# Side-chain swaps in a minibinder against thioredoxin reductase

The target is thioredoxin reductase from Cyanidiaceae.

Target sequence, possibly a single domain of the protein: MGRSSLDGEAEKQVKSALEERGVVVVFSKTYCGFCAAVKRLFERLGIPYKALELDLLPLGAAMQRVLAGMTGQRTVPSVWVRGQHLGGNDAVQELYRAGRLLPILDAAGIVHG

Starting sequence of the 67-residue minibinder: SELERRLERMSELIRAAPSRESKRRTALRYIEKNLPPRPARHYLKPLDDIVDDAWAEHEEEQAAAAQ

In silico complex, binder last:
């Protein structure tokens, strides 16, 4: 038997968010400093993103559990491009420093500035 | 904004604290001194989430260092 119907609904919301194209998808919390850091990077680079603030969503805690089960990452930010998990703030900052972030966005069809 | 900078600073200080208990103390002290005044009950749920998230990150860092 699977988890409760709340977990099933949370999984649907996560998967629906991951269908978004043309933007980076960020699972976030409004009080999270590392979420703020990754958003500032995207804003500075003109990278379009959609943030889902899990602390404001009724199913946010369940969605975070779903994301942890999918990826092994239990924390926010959880950053996704075209349905693929990039990781958290440290991972994304390192991808940028290594010159790998923008080519990933280009391959995913995400127009950036 | 200044709030975003303070939140980022809080996250850095919590990361540096070595134990779950010290991360909680660091978060609580930072909130009390550096974030807008609010009744303490408004911080209880975010505090728990902040500490849980920071501890999960710490566990990942410890696992990576053991490799």
């Amino acid at each position: 038997m699977g988890r409760s119907s709340l977990d099933g609904e949370a999984e649907k919301q996560v998967k629906s968010a991951l269908e978004e194209r043309g933007v980076v998808v960020v699972f976030s919390k409004t009080y999270c400093g590392f979420c703020a850091a990754v958003k500032r990077l995207f804003e500075r680079l003109g990278i379009p993103y959609k943030a889902l603030e899990l602390d404001l969503l009724p199913l946010g805690a369940a969605m975070q559990r779903v994301l942890a089960g999918m990826t092994g990452q239990r924390t926010v930010p959880s950053v996704w491009v075209r349905g693929q998990h990039l990781g958290g703030n440290d991972a994304v900052q390192e991808l940028y420093r290594a010159g790998r972030l923008l080519p990933i966005l280009d391959a995913a069809g995400i127009v950036h500035g | 904004s200044e709030l975003e900078r303070r939140l980022e600073r809080m996250s850095e200080l919590i990361r540096a604290a070595p134990s779950r208990e010290s991360k909680r103390r660091t978060a609580l002290r930072y909130i009390e001194k550096n974030l807008p005044p609010r009744p303490a009950r408004h911080y209880l749920k975010p505090l728990d989430d902040i500490v849980d998230d920071a501890w999960a990150e710490h566990e990942e860092e410890q696992a990576a260092a053991a490799q």

All structures and changes in binding described here are predictions, and none has been measured.

## Step 1: R15K

The swap R15K, in the binder's first helix, leaves predicted affinity about the same. Both arginine and lysine rest against target F34 and form a salt bridge with target D90, so either long, positively charged side chain appears to serve. The parent sequence, meaning the best design so far, keeps R15.

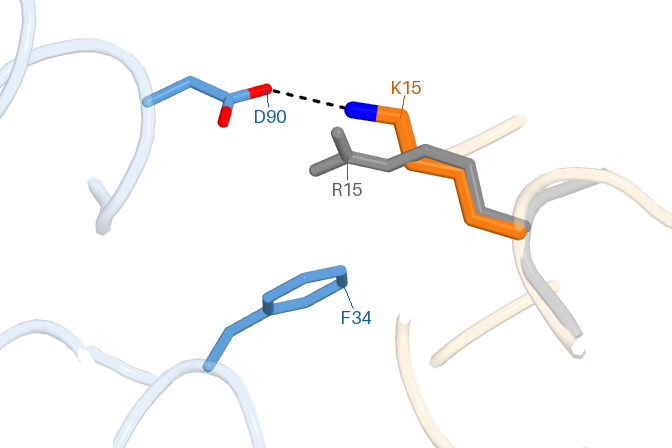
R15K beside target F34 and D90, with the old side chain in gray, the new one in orange and target residues in blue. Only one of the repeated predictions is pictured each time, with dashes for its possible hydrogen bonds; the text goes by what most predictions agree on, which may be fewer bonds.

## Step 2: E8W

With E8W, also in helix 1, the binder is predicted to bind more weakly. Binder E8 lies against target A37 and pairs with the positive charge of target R40, whereas the tryptophan variant cannot be placed reliably. Trading that salt bridge for a bulky ring may account for the loss. E8 stays.

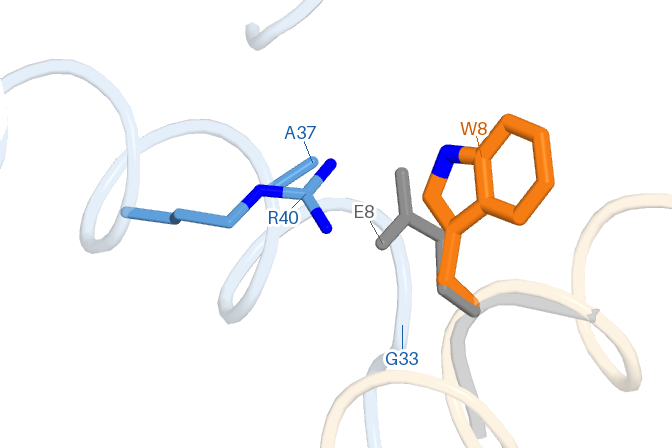
E8W with target G33, A37 and R40.

## Step 3: E8D

E8D ranks lower than the parent sequence and is set aside. Aspartate keeps the negative charge but is one methylene shorter, so it may reach target A37 and R40 less well. This is only an inference, since the variant's position on the target is uncertain.

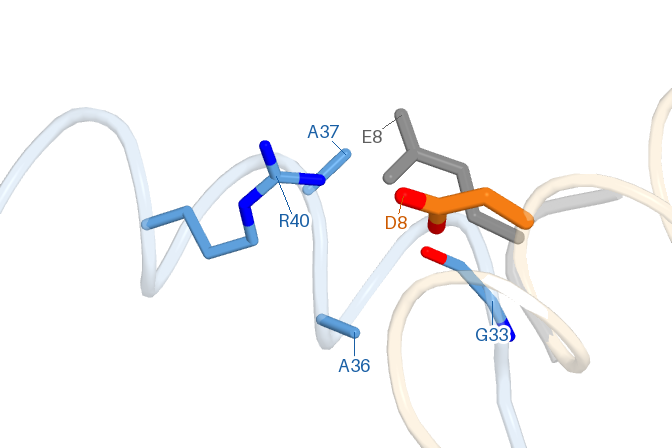
E8D laid onto the parent's pose, with target G33, A36, A37 and R40.

## Step 4: D49Y

The swap D49Y, in helix 3, is expected to hurt. Binder D49 forms a salt bridge with target K29 and touches target Y31. Tyrosine could in principle stack with that ring, but it offers no charge to the lysine, and no dependable complex emerges. D49 is retained.

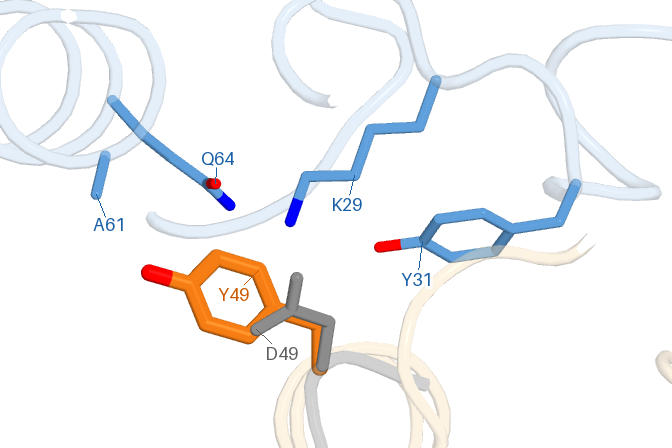
D49Y laid onto the parent's pose, with target K29, Y31, A61 and Q64.

## Step 5: E4D

Predicted affinity rises with E4D, near the start of helix 1. The shorter acid touches target A36 just as glutamate does. Elsewhere, binder D53 in helix 3 gains a hydrogen bond to target Y31. A small shift in how the binder sits may be responsible, as the local contact does not explain the gain. E4D enters the parent sequence.

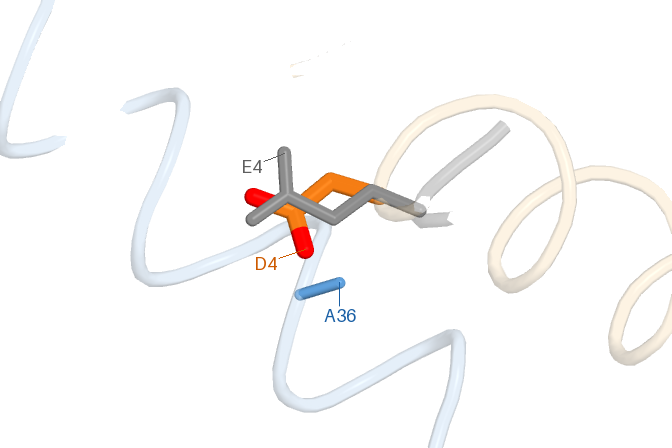
E4D beside target A36.

## Step 6: E12M

For E12M in helix 1, the predicted effect is negative. Glutamate only grazes target F34, while methionine settles against the ring, and binder D49 gains contact with target Y31. However, binder E8 loses target A36 and binder E57 loses target F34. The added hydrophobic contact seems to come at the expense of other packing, and the swap is dropped.

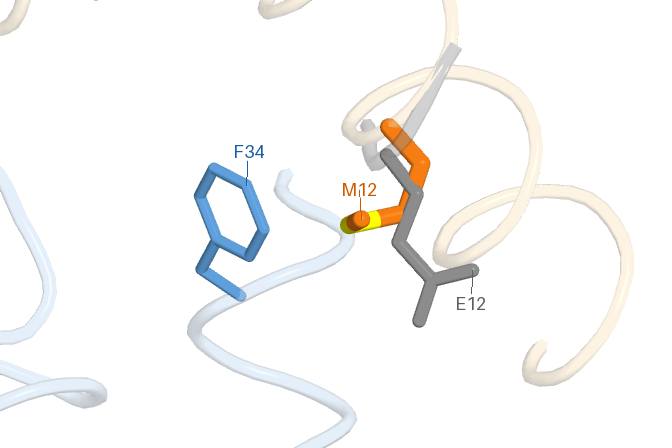
E12M beside target F34.

## Step 7: I50L and D53E

The helix 3 pair I50L and D53E ranks far lower. In the parent sequence, binder I50 leans on target Y31, while binder D53 hydrogen-bonds to that tyrosine and forms a salt bridge with target K29. The variant has no well-defined binding mode. Both swaps preserve chemical class, which suggests that branching or length matters here, though neither can be blamed individually. Neither is kept.

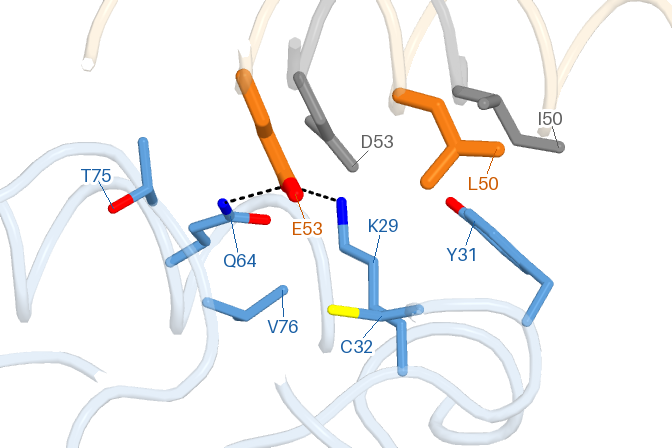
I50L and D53E with target K29, Y31, C32, Q64, T75 and V76.

## Step 8: A56S and E57D

Combining A56S and E57D, further along helix 3, makes predicted affinity fall sharply. Binder A56 only brushes target R74 and T75, and binder E57 touches target F34 while lying near the like charge of target D90. Aspartate might give up that packing while keeping the unwelcome charge, but the variant cannot be positioned with confidence and serine's share is unknown. Both swaps are discarded.

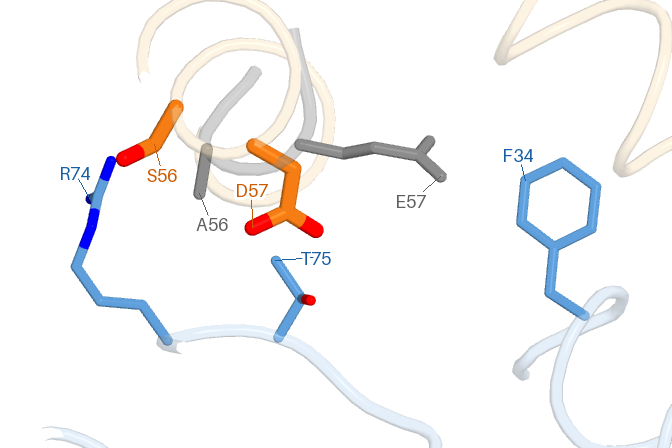
A56S and E57D laid onto the parent's pose, with target F34, R74 and T75.

## Step 9: E8H and E57R

With E8H in helix 1 and E57R in helix 3, the binder is predicted to bind much more tightly. Binder H8 gives up glutamate's salt bridge to target R40 and its contact with A36, keeps A37 and adds F34. That salt bridge is therefore dispensable, at least in this combination.

Binder R57 still touches target F34, and now reaches target T75 and hydrogen-bonds to the backbone of target V76. The swap also removes a negative charge from the vicinity of target D90. These changes all plausibly contribute, but the credit cannot be divided between the swaps. Both are carried forward.

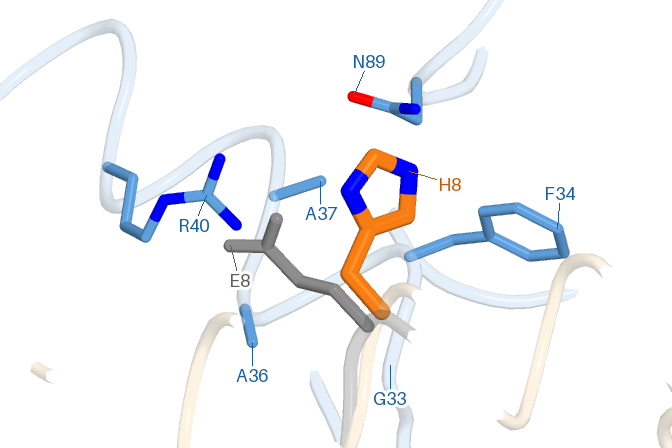
E8H with target G33, F34, A36, A37, R40 and N89.

## Step 10: E12M and E60W

E12M together with E60W is expected to hurt greatly. In the new parent sequence, binder E12 rests on target F34. Binder E60, in helix 3, lies along target Q73 and R74 and hydrogen-bonds to the R74 backbone and to T75. Tryptophan cannot accept hydrogen bonds as a carboxylate does, and the variant finds no reliable placement. Because E12M alone ranks lower in step 6, both swaps may contribute. Neither is adopted.

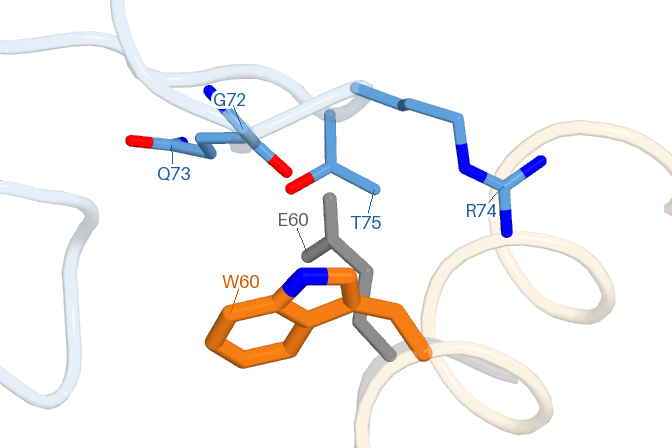
E60W laid onto the parent's pose, with target G72, Q73, R74 and T75.

## Step 11: E60A

E60A on its own ranks far lower. Alanine has neither the length to lie along target Q73 and R74 nor the oxygens to bond with the R74 backbone and T75, and the modelled complex becomes uncertain. Since this swap adds no bulk, the loss of glutamate's own interactions is the likely cause. E60 stays.

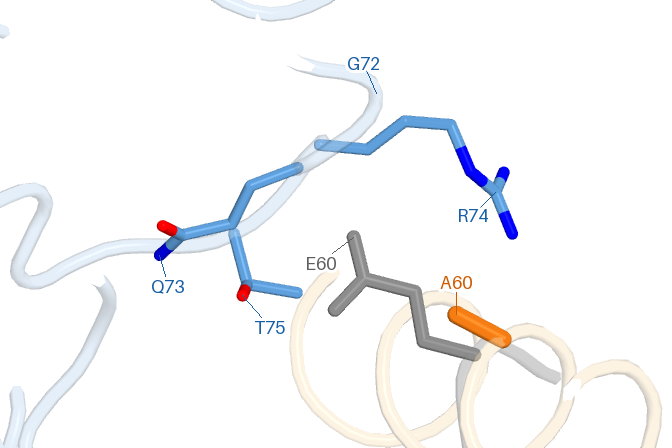
E60A laid onto the parent's pose, with target G72, Q73, R74 and T75.

## Step 12: P46K

The predicted effect of P46K, in helix 3, is positive. Lysine takes over proline's contact with target Y31, and binder D53 now packs against that ring too. Lysine's methylene groups suit an aromatic face, and replacing proline may let the helix adopt a more favorable shape, although the contacts do not establish this. K46 joins the parent sequence.

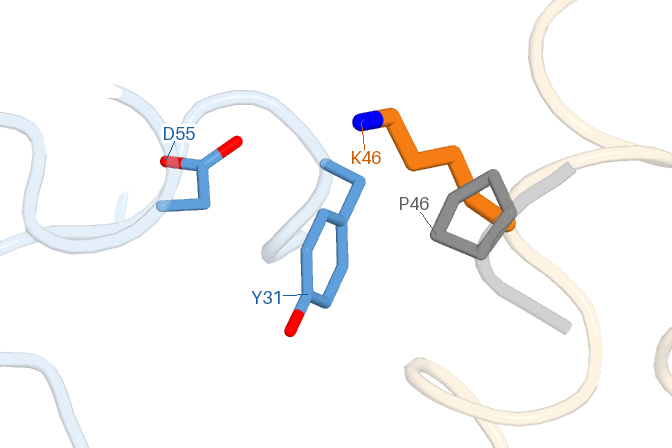
P46K with target Y31 and D55.

## Step 13: E60Q

Predicted affinity falls steeply with E60Q. Glutamate touches target Q73 and hydrogen-bonds to the R74 backbone and T75, whereas glutamine merely skims these residues. A new contact between binder D53 and target K29 does not compensate. The two side chains are nearly the same size, so this target loop appears to need the carboxylate, a stronger hydrogen-bond acceptor than the amide. E60 is kept.

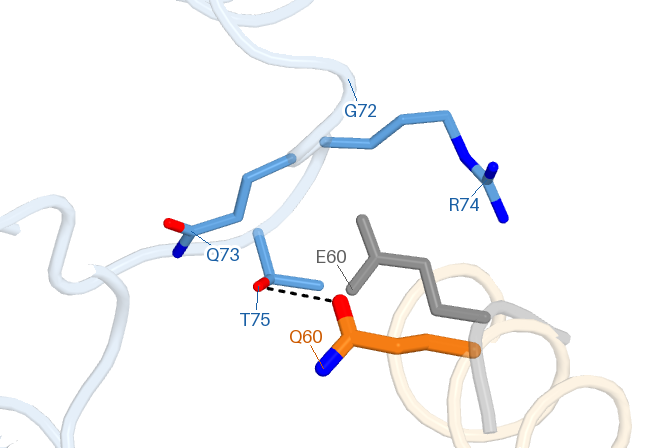
E60Q with target G72, Q73, R74 and T75.

## Step 14: S11D

The helix 1 swap S11D is expected to help. Like serine, aspartate hydrogen-bonds to the backbone of target G33 and fits against G33 and F34. Binder H8 gains contact with target G33, while binder D4 loses contact with target R40. Target G33 lies at the start of a helix, where exposed backbone NH groups often favor a short acidic side chain, and this may explain the gain. D11 is carried forward.

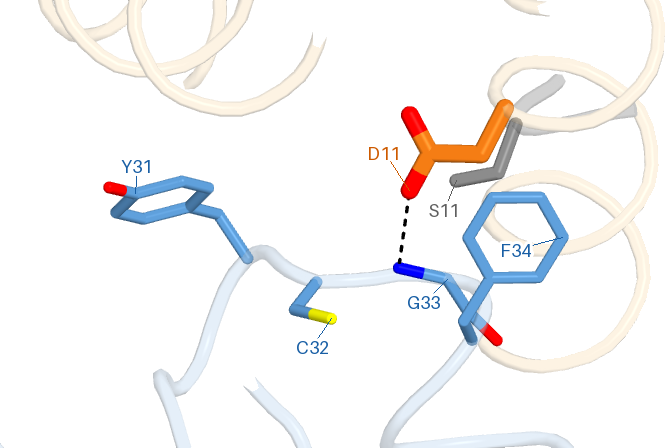
S11D with target Y31, C32, G33 and F34.

## Step 15: L7I

L7I, in helix 1, ranks about level with the parent sequence. Leucine makes only glancing contact with target T30, Y31 and G33, while isoleucine sits against G33. That closer contact brings no evident benefit, suggesting that either branched hydrophobic side chain is adequate. L7 remains.

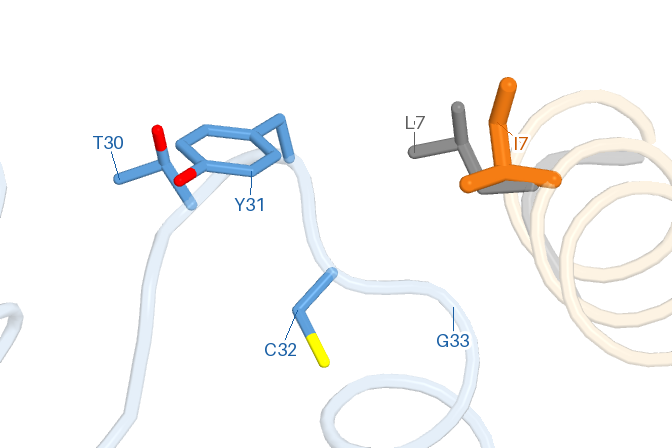
L7I with target T30, Y31, C32 and G33.

## Step 16: D11W and I50M

A binder carrying D11W and I50M is predicted to bind much more weakly. Binder W11 touches target Y31, C32 and F34 but lacks the hydrogen bond to the G33 backbone. Binder M50 meets target Y31 as isoleucine does.

Other helix 1 contacts rearrange: binder H8 leaves target F34 for Y31 and a hydrogen bond to the T30 backbone, while binder D4 and R5 lose target A36 and R40, respectively. The large ring may be displacing the helix, though a contribution from I50M cannot be excluded. Both swaps are dropped.

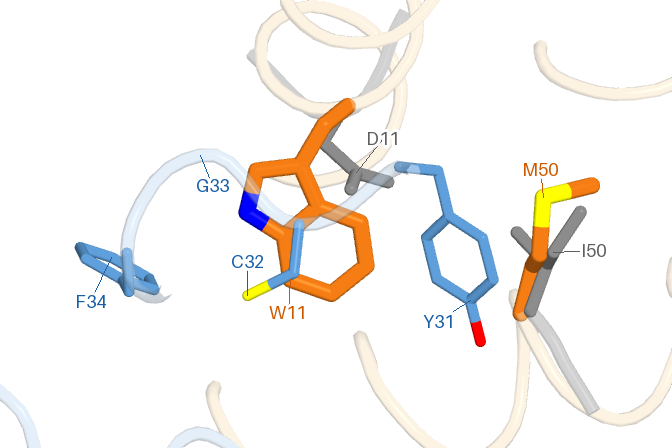
D11W and I50M, with the old binder laid onto the new pose, beside target Y31, C32, G33 and F34.

## Step 17: D11L

For D11L, the predicted effect is strongly negative. Leucine branches much as aspartate does, but its side chain cannot hydrogen-bond to the backbone of target G33, and the variant has no trustworthy placement. A nonpolar group here probably leaves that backbone without a partner, whatever it might offer neighboring target F34. D11 stays.

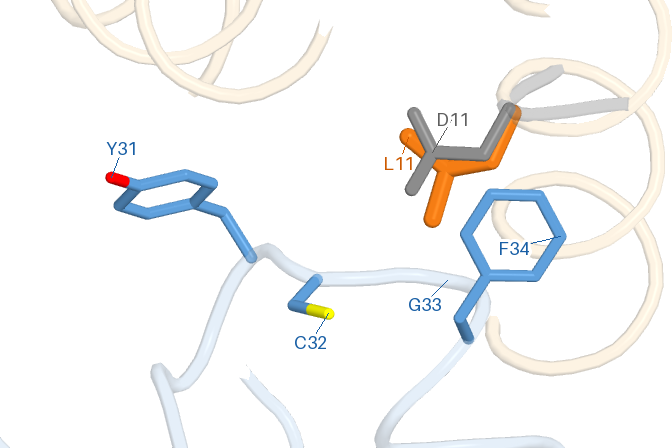
D11L laid onto the parent's pose, with target Y31, C32, G33 and F34.

## Step 18: D11E

With D11E, predicted affinity falls. Glutamate preserves the charge, the hydrogen bond to the target G33 backbone and the packing against G33 and F34, but binder H8 loses its contact with G33. The extra methylene may hold helix 1 a little further from the target. The parent sequence keeps D11.

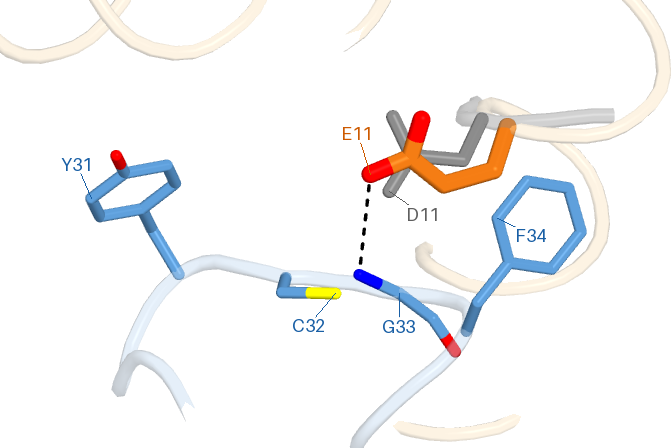
D11E with target Y31, C32, G33 and F34.

## The resulting design and what the target favors

The best design carries E4D, E8H, S11D, P46K and E57R. It ranks far higher than the starting design, and its interface is predicted with confidence.

Final sequence: SELDRRLHRMDELIRAAPSRESKRRTALRYIEKNLPPRPARHYLKKLDDIVDDAWARHEEEQAAAAQ

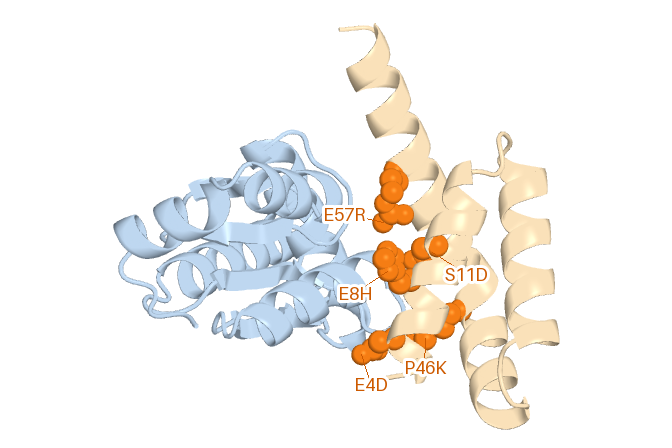
The whole final complex, with the target in pale blue, the binder in pale orange and the side chains that differ from the start as orange spheres.

On binder helix 1, the predictions favor a short hydrogen-bond acceptor at position 11, facing the backbone of target G33, with aspartate ahead of serine and glutamate. Binder H8, E12 and R15 gather around target F34, and in the final model H8 also hydrogen-bonds to target R40. Position 15 takes either arginine or lysine to pair with target D90, and position 4 favors aspartate over glutamate.

On helix 3, the clearest predicted preference is for glutamate at position 60, bonded to the target loop at R74 and T75. Arginine at 57 reaches the target V76 backbone and is favored together with H8. Binder Y43, K46, D49, I50 and D53 surround target Y31, with lysine preferred to proline at 46, and D53 also pairs with target K29.

The predictions argue against hydrophobic side chains at binder position 11, removal of the carboxylate at 60, tryptophan or aspartate at 8, methionine at 12 and tyrosine at 49. They also disfavor the conservative-looking pairs I50L with D53E and A56S with E57D. Although the interface centers on target Y31 and F34, the predictions favor polar side chains of suitable length and charge around these rings over added hydrophobic bulk.